# Changing an antibody Fv against an XRE family regulator

A proline sits between acidic and hydrophobic side chains on the target, an XRE family transcriptional regulator from Alphaproteobacteria. An antibody Fv is modelled over this site. Every structure and binding verdict here comes from computation, not experiment.

Target sequence: MKLRRVVAQNLRRQRRKSGLSQEELADRAGLNRNYIGMIEREENSPTVDALEQISEALGIDPVVLFQDR

Starting Fv: VH: QVQLVQSGAEVKKPGASVKVSCKASGYNVNRFFLHWVRQAPGQGLEWMGRIFPFLGDTKYAPRLQDRVTMTRDTSTSTVYMELSSLRSEDTAVYYCARLHGGPGIKNYWGQGTTVTVSS VL: DVVMTQSPLSLPVTLGQPASISCKSSQSLGTRYRKNRLNWFQQRPGQSPRRLIYEASNRDSGVPDRFSGSGSGTDFTLKISRVEAEDVGVYYCMQSKSTRRTFGQGTRLEIK

Modelled complex:
């Protein structure tokens, strides 16, 4: 619950910093095009596998998605 | 100066277990996924599994999932790979590697740990 | 699992001549307009692998510009424009589309 929200907020922040739409990030990460939006709306928790792919697509340390900064 | 430093070579008998360590220096091991890859003599690279040390989450290759366990000790910045019920086919060099893709993020491989399984 | 198939498996090359290695994946790793999750590694004799190319075509830092990667979707190529003695070793492609990384069989480059 709280962690799902932290991940959602960090994902949105990092995605926007990279200038990517939800669909563009999903495509780079090799994920279903709706998946990023579902995470950011807190409708799903991402799998750990998906977090790896997302962090690679964004060029960030995966741990950043769990931090308040 | 990121380094992944692995434990030393091991000689084991069939049926035994081996536990290989991989110490990350120059960065906090929590930050990235770590993967284990092995290479039998004269053979190619075989992915064994990965761990995300921040969460302790693991995923293993299906061929090995009944025999492999990956753990971490974040206080010493170390991950471990344990392979049980060893067979001669498990004779290989075992690598830990940071395989994170993407711009600005470097890959690093440990020096490798030779495990020899012989009767 | 994504199956990676390399050819040739053995590649003897004369010093100073070009070399080309093919890698094909059983699934698309991206498109020509989007990042392809394909990596190339070099393993020199007696050494750990090192990454040469990420995202199909980007050289890692410190990799000489005689190495280049190309391709998209399911078909990828690593080229060495002029082979040098230090290029001897085995070259692997690896897909990073999936957490379960899979490697090609390797291409052994030798100087003839």
């Amino acid at each position: 619950m709280k962690l799902r929200r932290v991940v959602a907020q960090n994902l949105r922040r990092q995605r926007r910093k990279s200038g990517l739409s939800q669909e563009e990030l999903a495509d780079r990460a090799g994920l279903n095009r709706n998946y990023i939006g579902m995470i950011e709306r807190e409708e799903n928790s991402p799998t750990v596998d998906a977090l790896e792919q997302i962090s690679e697509a964004l060029g960030i340390d995966p741990v950043v998605l769990f931090q308040d900064r | 100066q990121v380094q992944l430093v692995q434990s030393g070579a091991e000689v084991k008998k069939p049926g035994a277990s081996v536990k290989v360590s991989c110490k990350a220096s120059g960065y906090n091991v929590n930050r990235f996924f770590l993967h284990w890859v092995r290479q039998a003599p004269g053979q190619g690279l075989e992915w064994m599994g990965r761990i995300f040390p921040f969460l302790g989450d693991t995923k293993y290759a299906p061929r090995l999932q009944d025999r492999v366990t990956m753990t971490r000790d974040t206080s010493t910045s170390t991950v471990y790979m344990e392979l049980s019920s060893l067979r001669s086919e498990d004779t290989a060099v075992y690598y830990c590697a940071r395989l994170h893709g993407g711009p600005g993020i470097k890959n690093y491989w440990g020096q490798g740990t030779t495990v020899t399984v012989s009767s | 699992d994504v199956v990676m198939t390399q050819s040739p498996l053995s590649l003897p090359v004369t010093l100073g001549q070009p070399a080309s290695i093919s890698c094909k994946s059983s699934q698309s790793l991206g498109t020509r307009y989007r990042k392809n999750r394909l990596n190339w590694f070099q393993q020199r004799p007696g050494q750990s692998p090192r990454r040469l190319i990420y995202e199909a075509s980007n050289r890692d830092s410190g990799v000489p510009d005689r190495f280049s990667g190309s391709g998209s979707g399911t078909d990828f190529t690593l080229k060495i424009s002029r082979v040098e003695a230090e290029d001897v070793g085995v070259y692997y492609c690896m897909q990073s589309k999936s957490t379960r990384r899979t490697f090609g069989q390797g291409t052994r480059l030798e100087i003839k």

Numbering runs sequentially along each chain, not by an antibody scheme, and binder residues are marked heavy or light. The proline is target P62, with V48, V63 and F66 as its hydrophobic neighbours and D49, E52, E56 and D61 as its acidic ones. Each design makes one change to the template, the best design so far.

## Heavy P103L

Heavy P103, in CDR-H3, only grazes target G59. Carrying P103L, the binder is predicted to attach far less firmly. No reliable pose emerges. So slight a contact cannot explain this, but proline's rigidity may shape the loop.

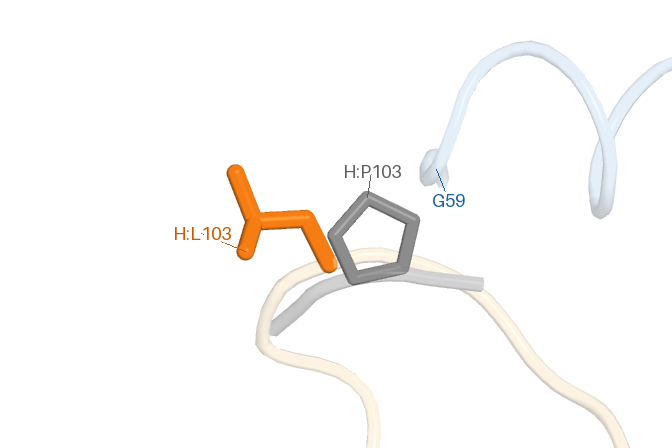
Heavy P103L overlaid on the template's pose near target G59, with the old side chain gray, the new one orange and target residues blue. Only one of the repeated predictions is pictured each time, with dashes for its possible hydrogen bonds; the description keeps to bonds found in a majority of the models.

## Light R37H

Light R37, in CDR-L1, forms a salt bridge with target E56 and hydrogen bonds to Q53 and the R28 backbone. Once R37H is made, the modelled interaction is badly undermined. The pose is uncertain; histidine, shorter and mostly neutral, probably cannot replace those links.

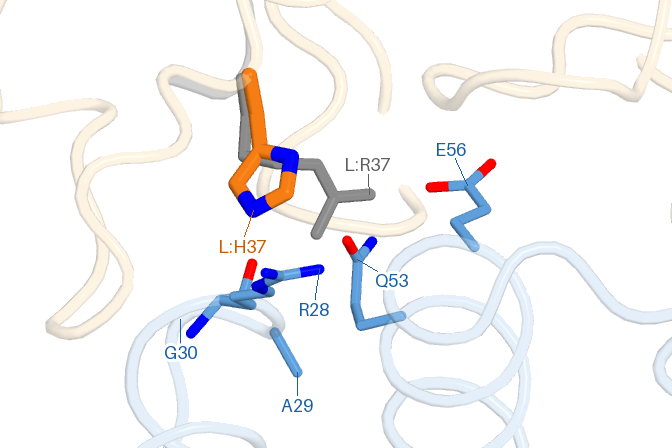
Light R37H overlaid on the template's pose, with target R28, Q53 and E56.

## Heavy F52Y

Heavy F52, in CDR-H2, nestles against target V48, P62 and F66. I'd call F52Y a big loser for predicted binding. The model finds no convincing placement, perhaps because the added hydroxyl is costly to bury among nonpolar groups.

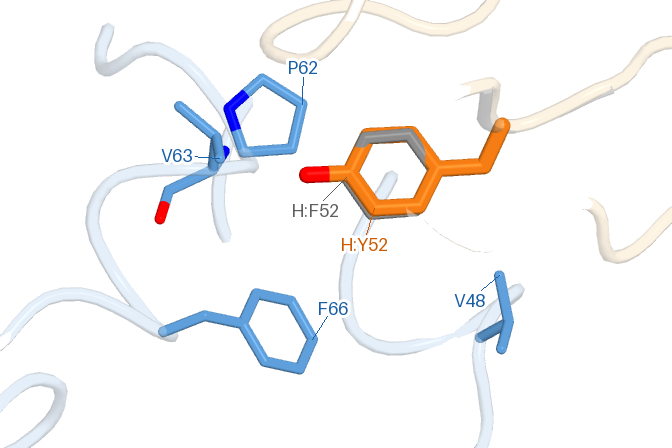
Heavy F52Y overlaid on the template's pose, with target V48, P62 and F66.

## Heavy F33R

Heavy F33, in CDR-H1, rests on target V48, E52 and P62. It would seem that F33R leaves predicted affinity much lower. No dependable pose results. Arginine could in principle pair with E52, but likely covers the valine and proline poorly.

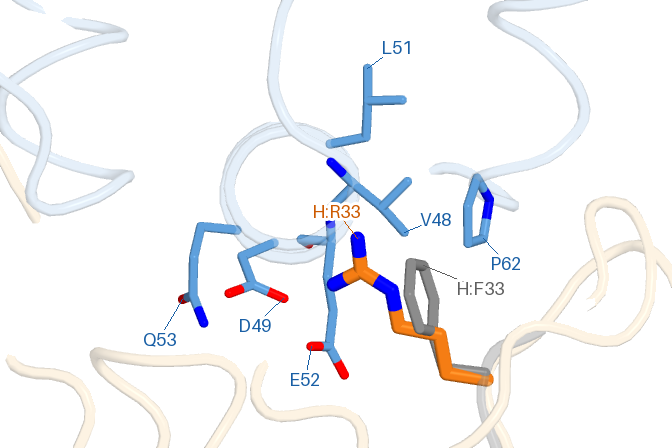
Heavy F33R overlaid on the template's pose, with target V48, E52 and P62.

## Light T99R

Light T99, in CDR-L3, touches target D49 and hydrogen bonds to E52. With T99R, the binder is expected to hold far less firmly. Its placement is unresolved. Despite the nearby acids, arginine may be too long for this spot.

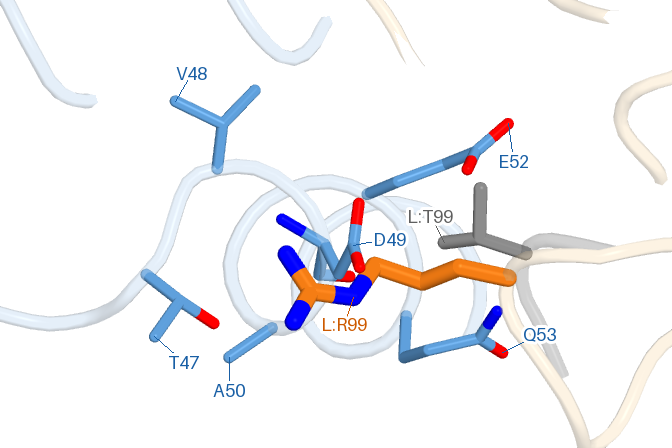
Light T99R overlaid on the template's pose, with target D49 and E52.

## Heavy H100W

Heavy H100, in CDR-H3, lies against target S55, E56 and P62 and hydrogen bonds to the I60 backbone. Once H100W is made, the predicted interaction is strengthened, and this design becomes the template.

Tryptophan gives up that hydrogen bond but extends the packing to target G59 and I60. Heavy F52 also reaches target V63, while light R37 loses a hydrogen bond to Q53. The broader ring probably buries enough surface to repay the polar losses.

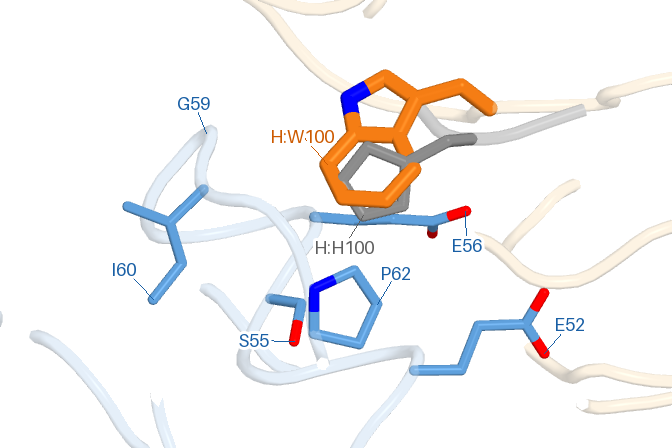
Heavy H100W with target S55, E56, G59, I60 and P62.

## Heavy W100N

Heavy W100 now spans target S55, E56, G59, I60 and P62. I'd call W100N a major loser for computed binding. No trustworthy pose remains, which suggests that a small amide cannot stand in for the ring.

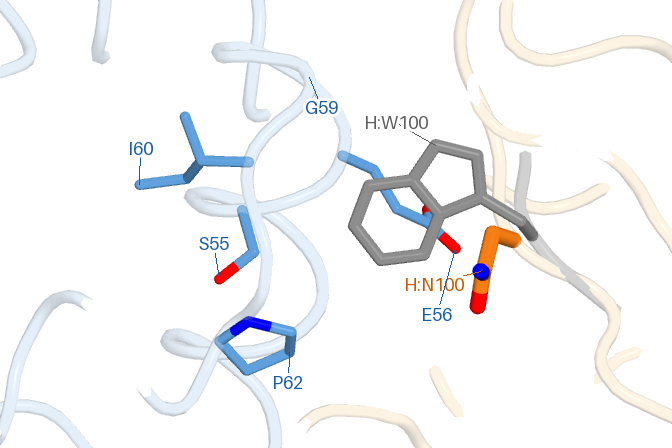
Heavy W100N overlaid on the template's pose, with target S55, E56 and P62.

## Heavy R31S

Heavy R31, in CDR-H1, forms a salt bridge with target D61 and leans on V63. R31S appears to leave predicted affinity far lower. Serine merely brushes target D61, P62 and V63. Contacts also vanish between heavy F52 and target V63, light K35 and target R28, and light R37 and the target Q53 backbone. Both charge and reach probably matter here.

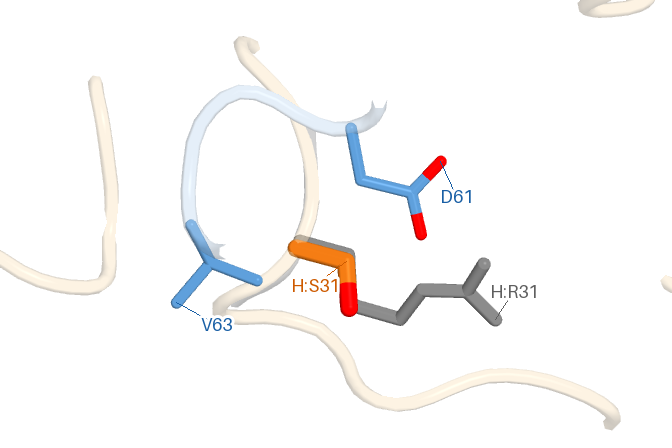
Heavy R31S with target D61 and V63.

## Light T99K

Light T99 still contacts target D49 and hydrogen bonds to E52. Carrying T99K, the binder is predicted to attach much less firmly. Lysine keeps the D49 contact but loses the hydrogen bond. Together with T99R, this suggests that a well-placed hydroxyl is worth more here than a long, positive side chain.

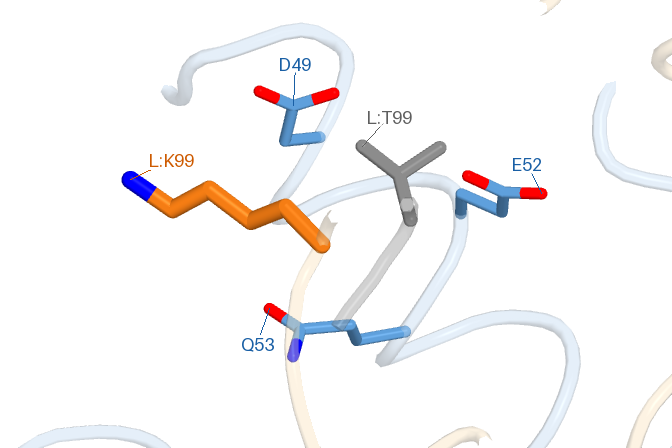
Light T99K with target D49, E52 and Q53.

## Heavy F32T

Heavy F32, in CDR-H1, sits against target D61 and P62. With F32T in place, the modelled interaction is strengthened, so the change joins H100W in the template.

Threonine keeps only the P62 contact, but heavy R31 now presses against target D61 and makes a backbone-to-backbone hydrogen bond with V63, and heavy I105 reaches target I60. The links from heavy F52 to target V63, light K35 to target R28 and light R37 to the target Q53 backbone are lost. A smaller residue may let its neighbours settle closer, so look beyond the changed side chain.

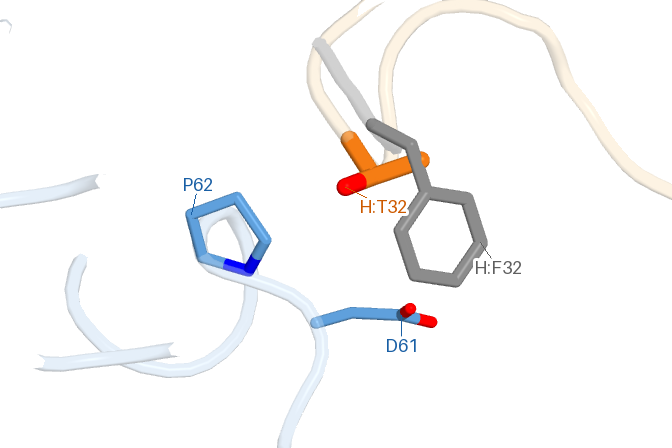
Heavy F32T with target D61 and P62.

## Light R101N

Light R101, in CDR-L3, forms salt bridges with target E52 and E56. I'd call R101N a severe loser for predicted binding. Asparagine makes no lasting contact. Light T99 loses its bond to target E52, heavy W100 leaves target I60, and heavy I105 leaves target D61, although light K35 regains target R28. The arginine likely anchors the surrounding interface.

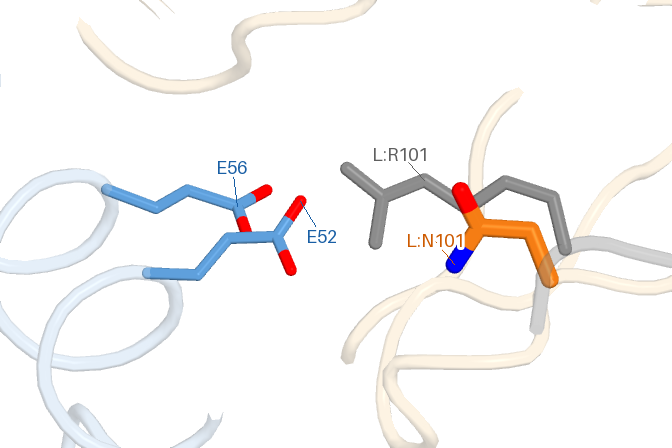
Light R101N with target E52 and E56.

## Heavy I105Y

Heavy I105, in CDR-H3, touches target I60 and D61. It would seem that I105Y leaves predicted affinity about where it was, and the template stands. Tyrosine finds no steady partner, heavy T32 and W100 lose target P62, and heavy W100 also loses I60. New contacts may compensate: heavy F33 meets target L51, and heavy K106 hydrogen bonds to the target G59 backbone.

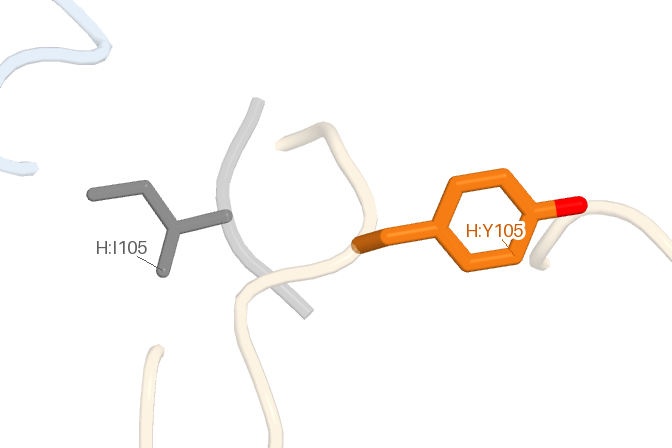
Heavy I105Y, with the template overlaid on the new pose and no target residue near enough to draw.

## Heavy L99I

Heavy L99, in CDR-H3, just skims target E56. Carrying L99I, the binder is expected to attach with about equal firmness, so the change is not kept. Isoleucine skims E56 too, and heavy I105 picks up target G59. A similar side chain in so marginal a contact plausibly alters little.

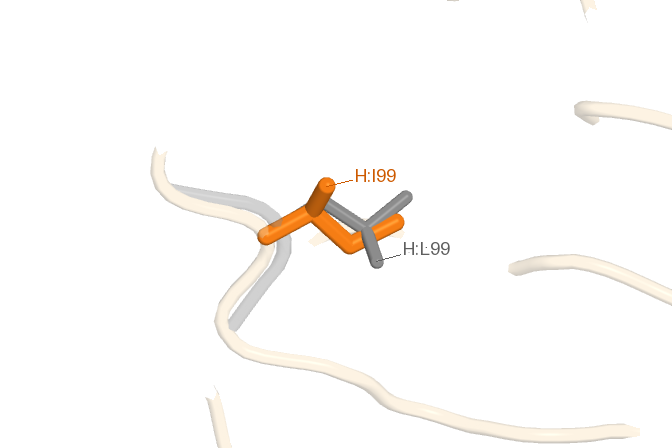
Heavy L99I, with no target residue near enough to draw.

## Heavy W100Y

Heavy W100 covers target S55, E56, G59, I60 and P62. Once W100Y is made, the computed interaction is roughly preserved, and the template keeps tryptophan. Tyrosine contacts only E56 and P62. A large aromatic ring over those residues may therefore matter more than tryptophan's full footprint.

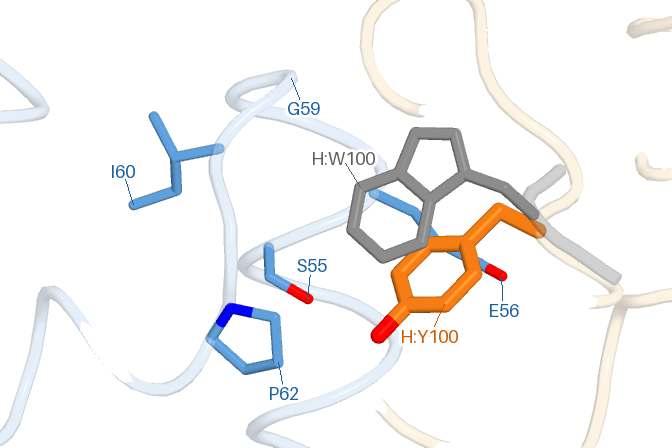
Heavy W100Y with target S55, E56, G59, I60 and P62.

## Heavy W100N with F32T present

Heavy W100 covers the same target patch as it does without F32T. I'd call W100N a big loser for predicted binding in this setting too. The pose is again unreliable, so the altered CDR-H1 apparently cannot make up for the missing ring.

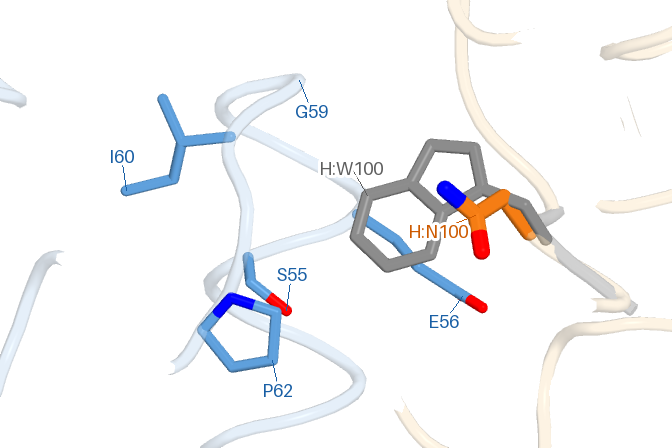
Heavy W100N overlaid on the template's pose, with target E56, I60 and P62.

## Heavy F33R with F32T/H100W present

Heavy F33 still rests on target V48, E52 and P62. F33R again seems to leave modelled affinity much lower. With no credible pose in either template, the likely cause is local: the loss of nonpolar packing.

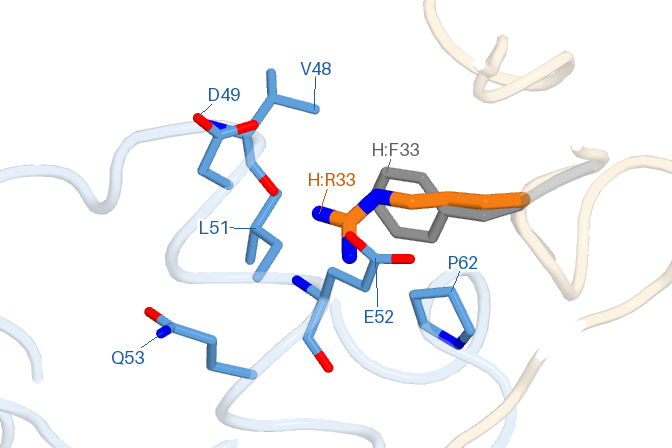
Heavy F33R overlaid on the template's pose, with target V48, E52 and P62.

## Heavy G101R

Heavy G101, in CDR-H3, hydrogen bonds through its backbone to target E56. Carrying G101R, the binder is predicted to attach less firmly. Arginine instead lies against E56 and forms a salt bridge, but heavy W100 loses target P62, and heavy I105 loses target I60 and D61. Making room for the side chain probably displaces the loop.

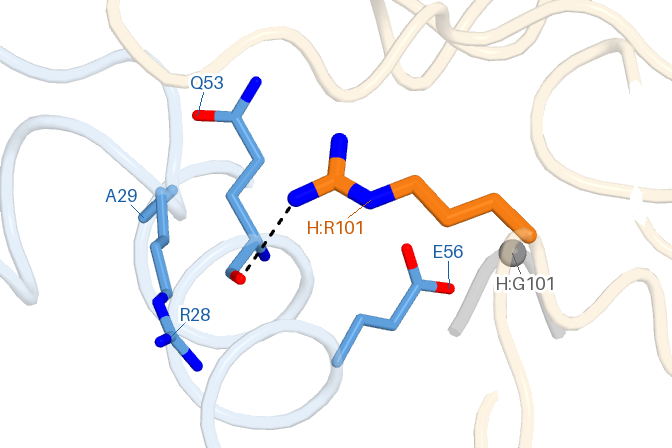
Heavy G101R with target R28, A29, Q53 and E56.

## The final design and what the target wants

The best design carries heavy F32T/H100W and is predicted to bind far better than the start, with a confidently modelled interface.

Final Fv: VH: QVQLVQSGAEVKKPGASVKVSCKASGYNVNRTFLHWVRQAPGQGLEWMGRIFPFLGDTKYAPRLQDRVTMTRDTSTSTVYMELSSLRSEDTAVYYCARLWGGPGIKNYWGQGTTVTVSS VL: DVVMTQSPLSLPVTLGQPASISCKSSQSLGTRYRKNRLNWFQQRPGQSPRRLIYEASNRDSGVPDRFSGSGSGTDFTLKISRVEAEDVGVYYCMQSKSTRRTFGQGTRLEIK

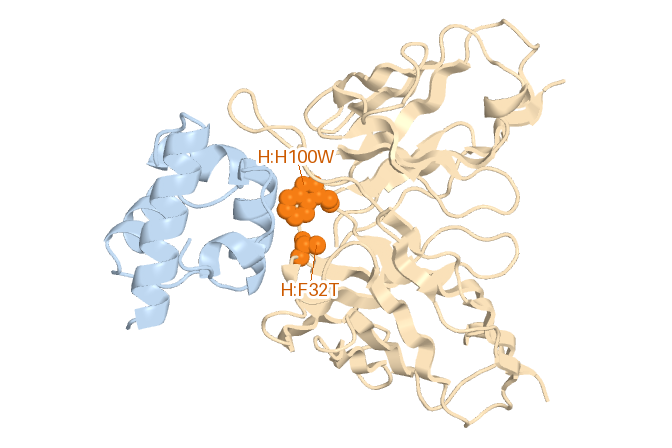
The final complex, with the target pale blue, the binder pale orange and heavy F32T/H100W as orange spheres.

The predictions favor phenylalanines at heavy 33 and 52 over target V48 and P62, and a large aromatic, tryptophan or tyrosine, at heavy 100. Heavy F54 and L55 cover target F66 but are untested. For the acids, they favor arginines at heavy 31 for target D61, light 37 for target E56, and light 101 for target E52 and E56, with threonine at light 99 bonding to E52.

Around these anchors, they prefer threonine to phenylalanine at heavy 32, retain heavy G101 and P103, and tolerate heavy L99I or I105Y. They argue against shortening the arginines, adding a hydroxyl at heavy 52 or putting a small polar residue at heavy 100. Acidic as the site is, they also disfavor new positive charge where it replaces a packed ring, a short hydrogen-bonding side chain or a loop glycine.